Researcher: The target is a type II toxin-antitoxin system RelE/ParE family toxin from Citromicrobium, with this sequence: MTDLVISEAARADLREIVDYIARDNPERAETFLDELLARITAVAEHPQAYPVRTDWPVPVRAAVHRRYLIVFREQEQRVEIARVLHSARDIPAILRDQ

The starting binder is this nanobody: QVQLQESGGGLEQPGGSLRLSCATSGVLVSKVLMGWYRQAPGKQRELVATFHKGGKGSYADFVEGRFTISRDNAKNTVYLQMNGLRPEDTAVYYCHALRSNIATIGFVVYWGQGTQVTVSS

Folding the sequences together gives this model.
Amino acid sequence: MTDLVISEAARADLREIVDYIARDNPERAETFLDELLARITAVAEHPQAYPVRTDWPVPVRAAVHRRYLIVFREQEQRVEIARVLHSARDIPAILRDQ
Amino acid sequence: QVQLQESGGGLEQPGGSLRLSCATSGVLVSKVLMGWYRQAPGKQRELVATFHKGGKGSYADFVEGRFTISRDNAKNTVYLQMNGLRPEDTAVYYCHALRSNIATIGFVVYWGQGTQVTVSS
Repeated sequence: MTDLVISEAARADLREIVDYIARDNPERAETFLDELLARITAVAEHPQAYPVRTDWPVPVRAAVHRRYLIVFREQEQRVEIARVLHSARDIPAILRDQ
Repeated sequence: QVQLQESGGGLEQPGGSLRLSCATSGVLVSKVLMGWYRQAPGKQRELVATFHKGGKGSYADFVEGRFTISRDNAKNTVYLQMNGLRPEDTAVYYCHALRSNIATIGFVVYWGQGTQVTVSS
């Protein structure tokens, strides 16, 4: 089994997403969190299915869920979720600023 | 204390049908995200279908409309109706439950023991 870690930055991202949705639709916020978490667990089962992005400033992989990108890295059977970001954001700039 | 018990696997011919069941205890299937994954020999485990606690199913692209996930809350059971079976559907099928905590962004995943589906070539 591949170890799965959600970084503090990714956890904060998830909280921001949930809080944003919950302003207008608390039920949808709960169901959307479930979708993202399920996607994250599925990513951890098959991380090699997501090529390392060569067009980004750091060697990370990404999976898409709705309008969000799950940004992660895989190393020696460990998957770390680095960020969960809305696709409309300037992803390369955010990743450089880390 | 949470238990997921798959059943309904077996041997089928191409084009045949099977219905998988996931009898669940220790958690209400109506309160969690339920799902089916599969793992073929030498392959990684992959998502087949999910059933949202809000009552909506979704599917991996390779399903191509052939499988239907459903839920019976009274029996606390989730099903996968598999039609149009193909040799590449041969795998162990696992039931999956995800319980989340929205306040902490925490979650727990539960897996069943799996049921074998074999489609002859």

Modeller: Every structure and binding effect described here is predicted by computation, not measured.

Researcher: What does Ser100→Arg/Ile105→Leu do in the binder's CDR3 loop?

Modeller: Predicted binding is far weaker, so the starting design remains the reference, the best design so far. In it, Ser100 hydrogen-bonds to target Asp34, while Ile105 lies against target Arg11, Leu14, Arg15 and Leu33 and makes a backbone hydrogen bond to Arg11. The variant cannot be placed reliably on the target. Arginine may be too long for serine's spot, or leucine's different branching may fit poorly.

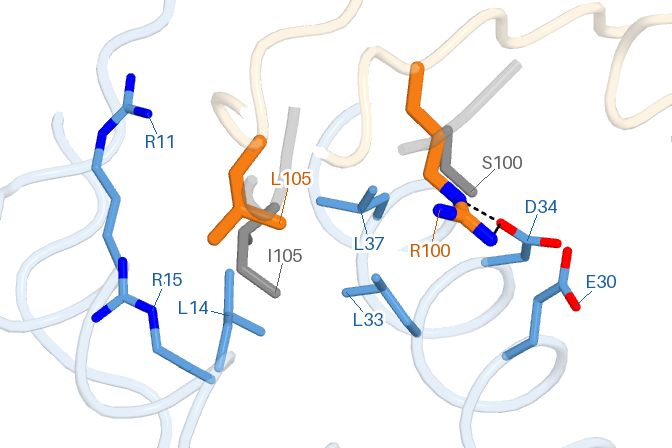
Ser100→Arg/Ile105→Leu, with old side chains gray, new ones orange, and target residues, including Arg11, Leu14 and Asp34, blue. Dashes in these pictures mark polar contacts in a single prediction; the discussion ignores those that don't recur across predictions.

Researcher: How about Ala103→Glu/Phe107→Pro, in the same loop?

Modeller: This also gives much weaker predicted binding. In the reference, Ala103 only grazes target Arg15, and Phe107 covers a largely nonpolar patch of target Leu4, Ile6, Leu37 and Thr41. Proline might distort the loop, but the variant's modelled position is too uncertain to show which change matters.

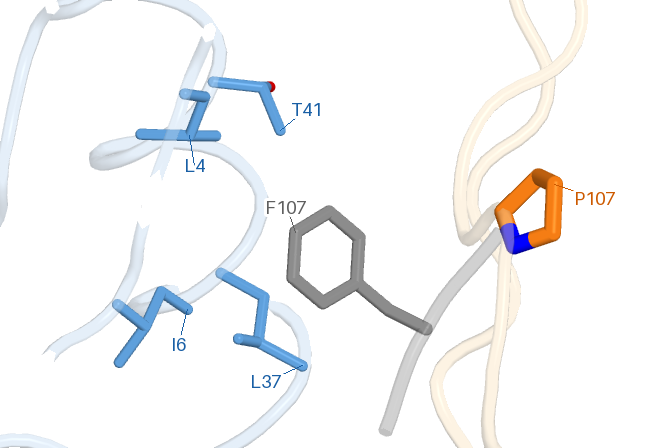
Phe107→Pro, overlaid on the reference pose, beside target Leu4, Ile6, Leu37 and Thr41.

Researcher: And His96→Arg/Leu98→Val, near the start of CDR3?

Modeller: Binding is predicted to be far weaker. His96 has only a glancing contact with target Thr41, whereas Leu98 rests on target Leu37 and Ala38. No dependable complex emerges for the variant. The shorter valine may fail to reach that helix surface, and arginine may be hard to accommodate.

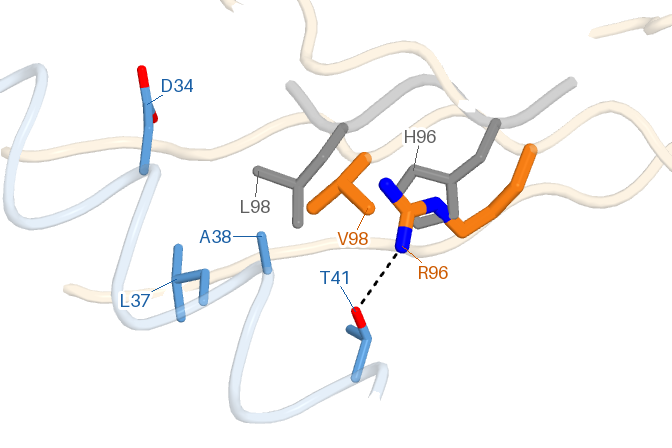
His96→Arg/Leu98→Val, with target Asp34, Leu37, Ala38 and Thr41.

Researcher: What happens with Leu98→Asn/Ile102→Phe?

Modeller: Predicted binding weakens sharply, and the new contacts cannot be determined. Asparagine puts a polar amide where Leu98 meets nonpolar side chains. Ile102, further along CDR3, fits against target Val18, Ala29, Glu30 and Leu33, where a rigid ring could be too bulky. Either could account for the loss.

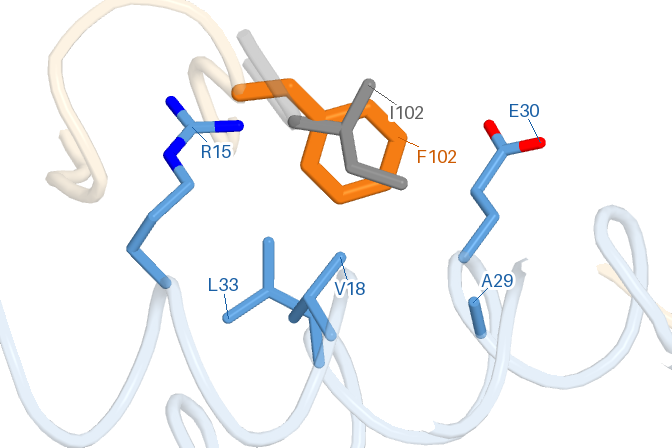
Ile102→Phe among target Arg15, Val18, Ala29, Glu30 and Leu33.

Researcher: What about Leu98→Asp/Phe107→Tyr?

Modeller: The prediction is again much weaker binding, with no trustworthy placement of the binder. Burying aspartate's charge against target Leu37 and Ala38 would probably be costly. Tyrosine also adds a hydroxyl near the patch around target Leu4 and Ile6, so the two effects cannot be separated.

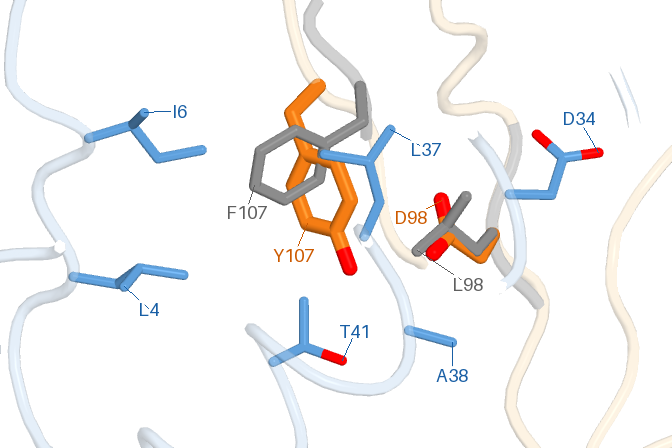
Leu98→Asp/Phe107→Tyr, overlaid on the reference pose, near target Leu4, Ile6, Leu37 and Ala38.

Researcher: How does His52→Arg/Ile105→Asn compare?

Modeller: Its predicted binding is far weaker. His52, in CDR2, sits against target Thr31 and Glu35. Arginine might seem suited to that glutamate, but there is no reliable structure to show a pairing. Its bulk may interfere, or asparagine may be a poor substitute for Ile105 against hydrophobic target Leu14 and Leu33.

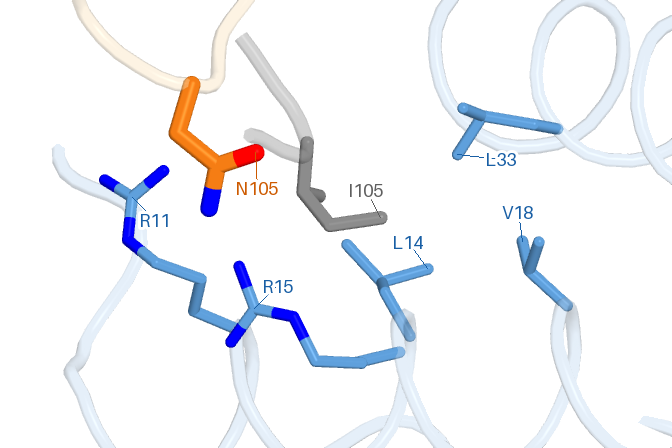
Ile105→Asn, overlaid on the reference pose, with target Arg11, Leu14, Arg15 and Leu33.

Researcher: What comes of Gly106→Ser/Phe107→Ala in CDR3?

Modeller: Predicted binding is stronger, and this variant becomes the reference. Gly106 brushes target Leu37, and serine brushes target Arg11 as well. Ala107 keeps the contact with Leu37 but gives up target Leu4, Ile6 and Thr41, so the ring is dispensable here. The contacts do not explain the gain. Perhaps serine restrains the loop, or alanine lets it settle better.

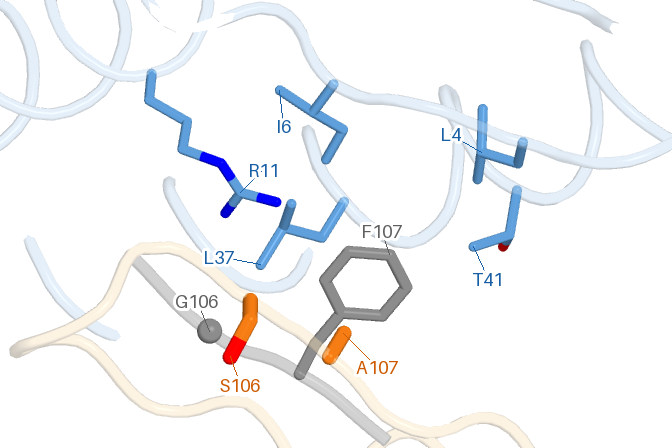
Gly106→Ser/Phe107→Ala, with target Leu4, Ile6, Arg11, Leu37 and Thr41.

Researcher: And Arg99→Gln/Ala103→Arg, also in CDR3?

Modeller: The pair strengthens predicted binding, and both changes join the reference. Neither arginine nor glutamine at 99 keeps a lasting contact with the target. By now Ala103 makes a backbone hydrogen bond to target Arg15, which Arg103 simply retains. Moving the positive charge along the loop may help, but the contacts offer no explanation.

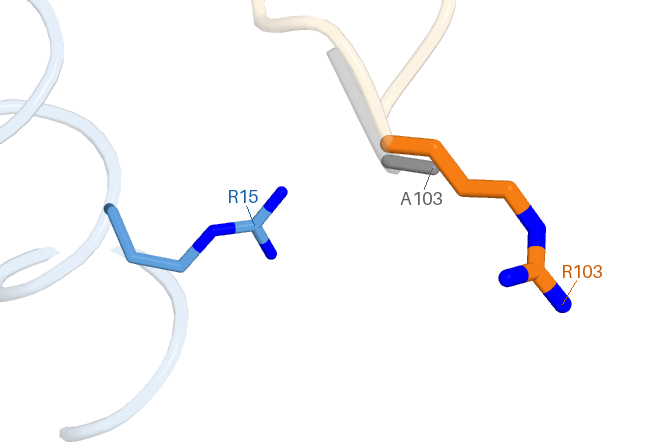
Ala103→Arg beside target Arg15.

Researcher: What does Ile102→Ser do by itself?

Modeller: It weakens predicted binding. Ile102 nestles against target Val18, Glu30 and Leu33 and has a backbone hydrogen bond to target Arg15. Serine merely skims Arg15 and Leu33, and the backbone bond from binder Ile105 to target Arg11 disappears too. This suggests that the hydrophobic side chain anchors the surrounding loop.

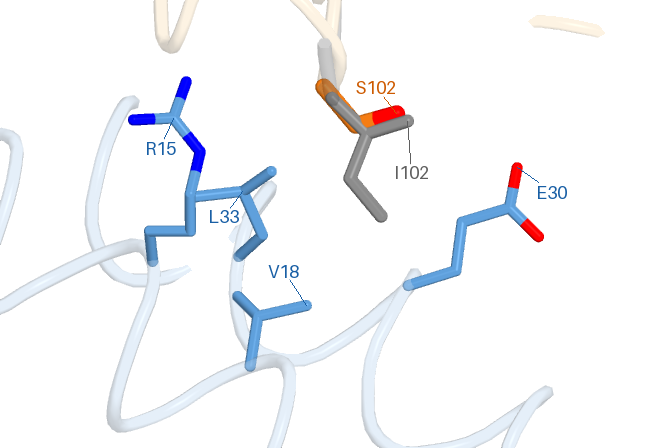
Ile102→Ser, with target Arg15, Val18, Glu30 and Leu33.

Researcher: What about Leu33→Tyr, in the binder's CDR1?

Modeller: Predicted binding comes out weaker. The leucine touches target Asp34, and tyrosine extends to target Glu35 and Ala38 as well. Binder Tyr37 also gains contact with target Ala42, and binder Trp111 with target Glu45. The wider contact does not account for the result, though a large ring may sit awkwardly against this acidic stretch.

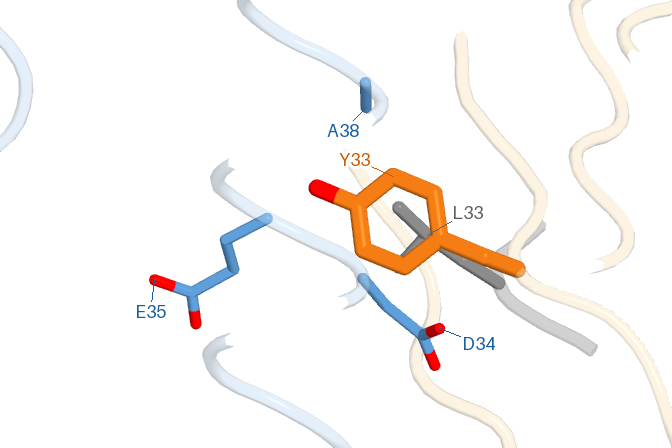
Binder Leu33→Tyr facing target Asp34, Glu35 and Ala38.

Researcher: And Leu33→Phe at the same position?

Modeller: Here too predicted binding is weaker, so leucine stays. Phenylalanine reaches the same target residues as tyrosine. Binder Tyr37 and Gln44 pick up target Ala42 and Ala49 respectively, while binder His52 loses its packing and hydrogen bond with target Glu35. Since both rings fall short, their size or shape is a likelier cause than tyrosine's hydroxyl.

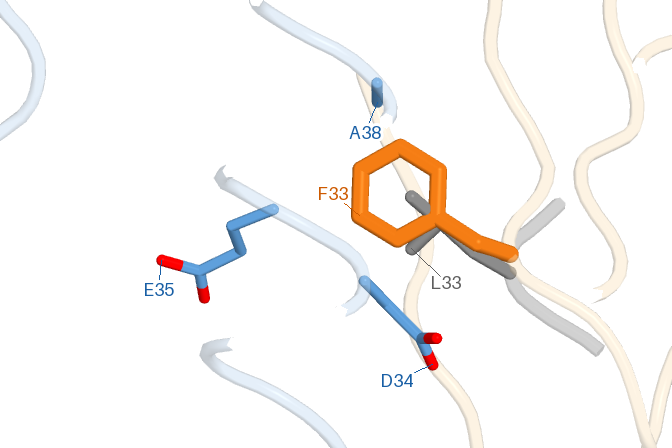
Binder Leu33→Phe facing target Asp34, Glu35 and Ala38.

Researcher: How does His52→Asn fare in CDR2?

Modeller: Binding is predicted to be stronger, and Asn52 enters the reference. It stays against target Thr31 but lacks histidine's packing and hydrogen bond with target Glu35. Elsewhere, binder framework Arg45 gains a salt bridge to target Glu45. The smaller side chain may allow the nanobody to sit in a way that favors this pairing.

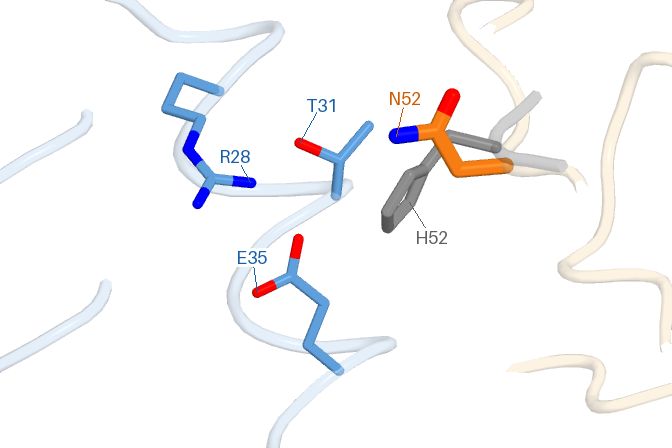
His52→Asn, with target Arg28, Thr31 and Glu35.

Researcher: What is the effect of Thr104→Ser in CDR3?

Modeller: Predicted binding is essentially unchanged, and the reference keeps threonine. Both residues make a backbone hydrogen bond to target Arg11, so threonine's extra methyl group appears to contribute little.

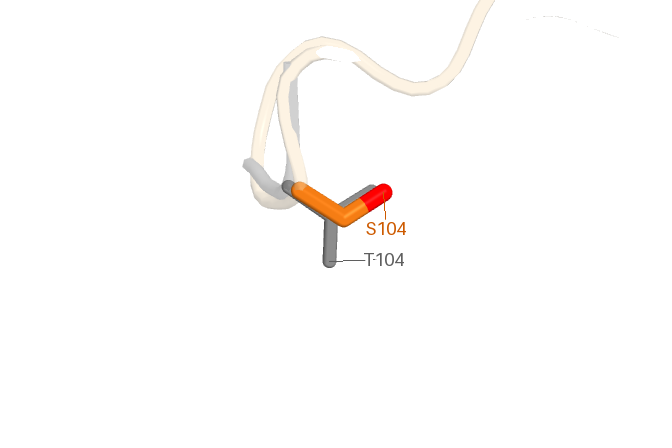
Thr104→Ser, with no target residue near enough to be drawn.

Researcher: What about Arg103→Glu/Ala107→Pro?

Modeller: That combination has weaker predicted binding. Glu103 preserves the backbone hydrogen bond to target Arg15, and Pro107 adds target Ile6 and Thr41 to alanine's contact with Leu37, so the contacts do not reveal the cause. Proline may constrain the backbone unfavorably, or glutamate may be unwelcome at a site that includes acidic target Glu30 and Asp34.

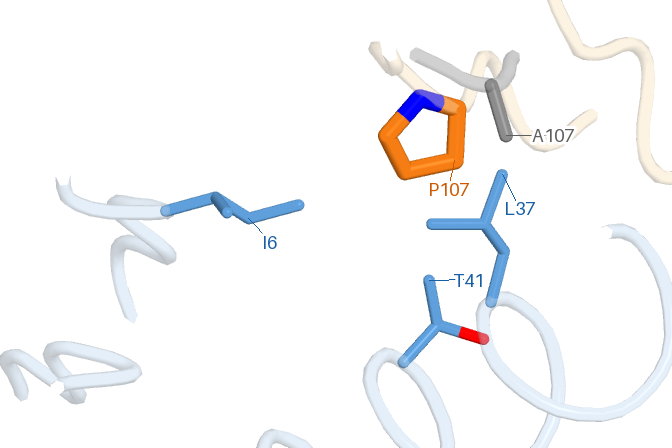
Ala107→Pro against target Ile6, Leu37 and Thr41.

Researcher: And Arg103→Glu/Thr104→Val?

Modeller: Predicted binding is weaker than in the reference. Glu103 again keeps the backbone bond, forming no salt bridge with target Arg15 despite their opposite charges. Val104 loses threonine's backbone bond to target Arg11 and only grazes Arg11 and Arg15. That loss may matter, but so may the glutamate, which is never tried alone.

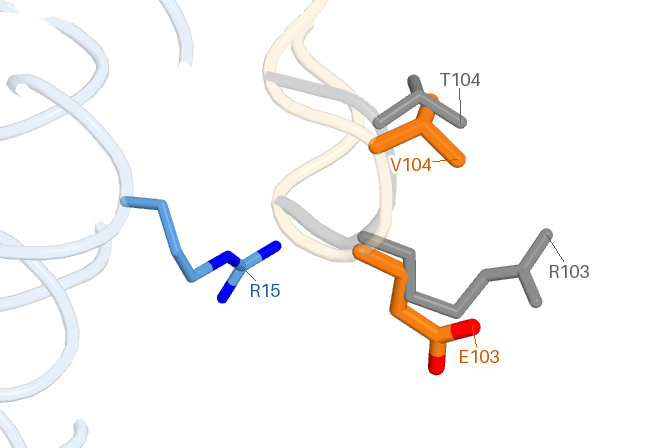
Arg103→Glu/Thr104→Val near target Arg15.

Researcher: What happens with Lys53→Ser/Ser100→Asn?

Modeller: Predicted binding becomes far weaker. In the reference, Lys53 of CDR2 forms salt bridges with target Glu30 and Asp34, and Ser100 hydrogen-bonds to the same aspartate. The variant has no well-defined position on the target. Serine cannot supply lysine's charge or reach, and asparagine may upset the hydrogen bond's geometry, so both changes could loosen the hold on this acidic patch.

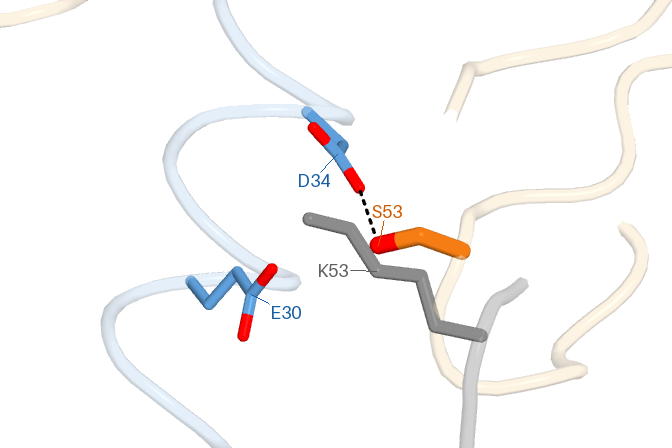
Lys53→Ser opposite target Glu30 and Asp34.

Researcher: How about Ile102→Asp/Ala107→Val?

Modeller: Much weaker binding is predicted, and the complex is too uncertain to read. Aspartate brings a charge to where Ile102 meets target Val18 and Leu33, close to the like charge of target Glu30. That would fit the loss seen with serine at 102, although valine could also crowd alanine's spot on target Leu37.

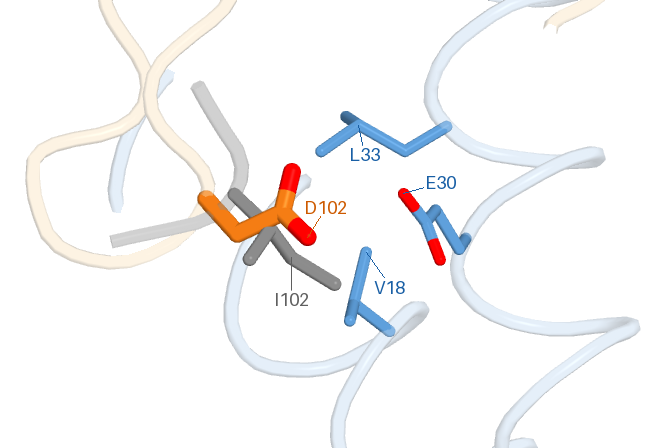
Ile102→Asp, with target Val18, Glu30 and Leu33.

Researcher: Which design comes out best overall?

Modeller: The one carrying His52→Asn/Arg99→Gln/Ala103→Arg/Gly106→Ser/Phe107→Ala. Its predicted binding is far stronger than the starting design's, and its interface is modelled with confidence. Its sequence is: QVQLQESGGGLEQPGGSLRLSCATSGVLVSKVLMGWYRQAPGKQRELVATFNKGGKGSYADFVEGRFTISRDNAKNTVYLQMNGLRPEDTAVYYCHALQSNIRTISAVVYWGQGTQVTVSS

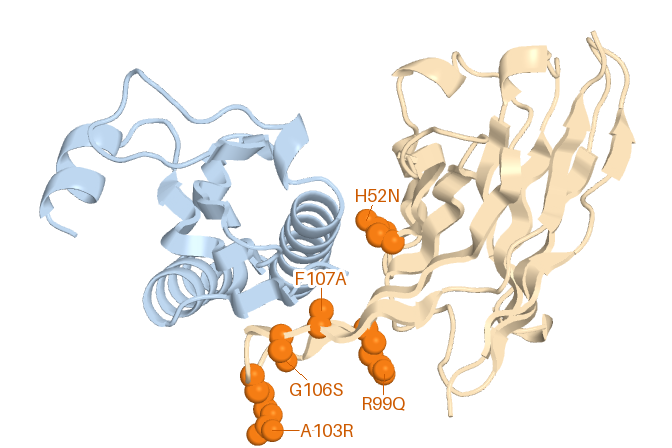
The whole final complex, with the target pale blue, the binder pale orange, and side chains that differ from the start as orange spheres.

Researcher: What does this target want from a binder?

Modeller: The predictions favor aliphatic CDR3 side chains laid along the target's helices: Leu98 on target Leu37 and Ala38, Ile102 on target Val18 and Leu33, and Ile105 on target Leu14 and Leu33. Of these, only Ile102 is tested alone. Binder residues 102 to 105 also make backbone hydrogen bonds to target Arg11 and Arg15, with threonine or serine serving about equally at 104.

The target's acidic residues are best met by positive or hydrogen-bonding partners: binder Lys53 for Glu30 and Asp34, binder Ser100 for Asp34, and binder Arg45 for Glu45. Elsewhere on the binder, modest size is favored, with leucine at 33, asparagine at 52, and alanine at 107 alongside Ser106. Gln99 and Arg103 are favored as a pair.

The predictions argue against aromatic rings at binder position 33 and small polar residues at 102. Less certainly, because the changes come in pairs, they disfavor polar residues at 98 or 105, glutamate at 103, proline at 107, and replacing Lys53 or Ser100. Touching more of this target does not by itself bring stronger predicted binding.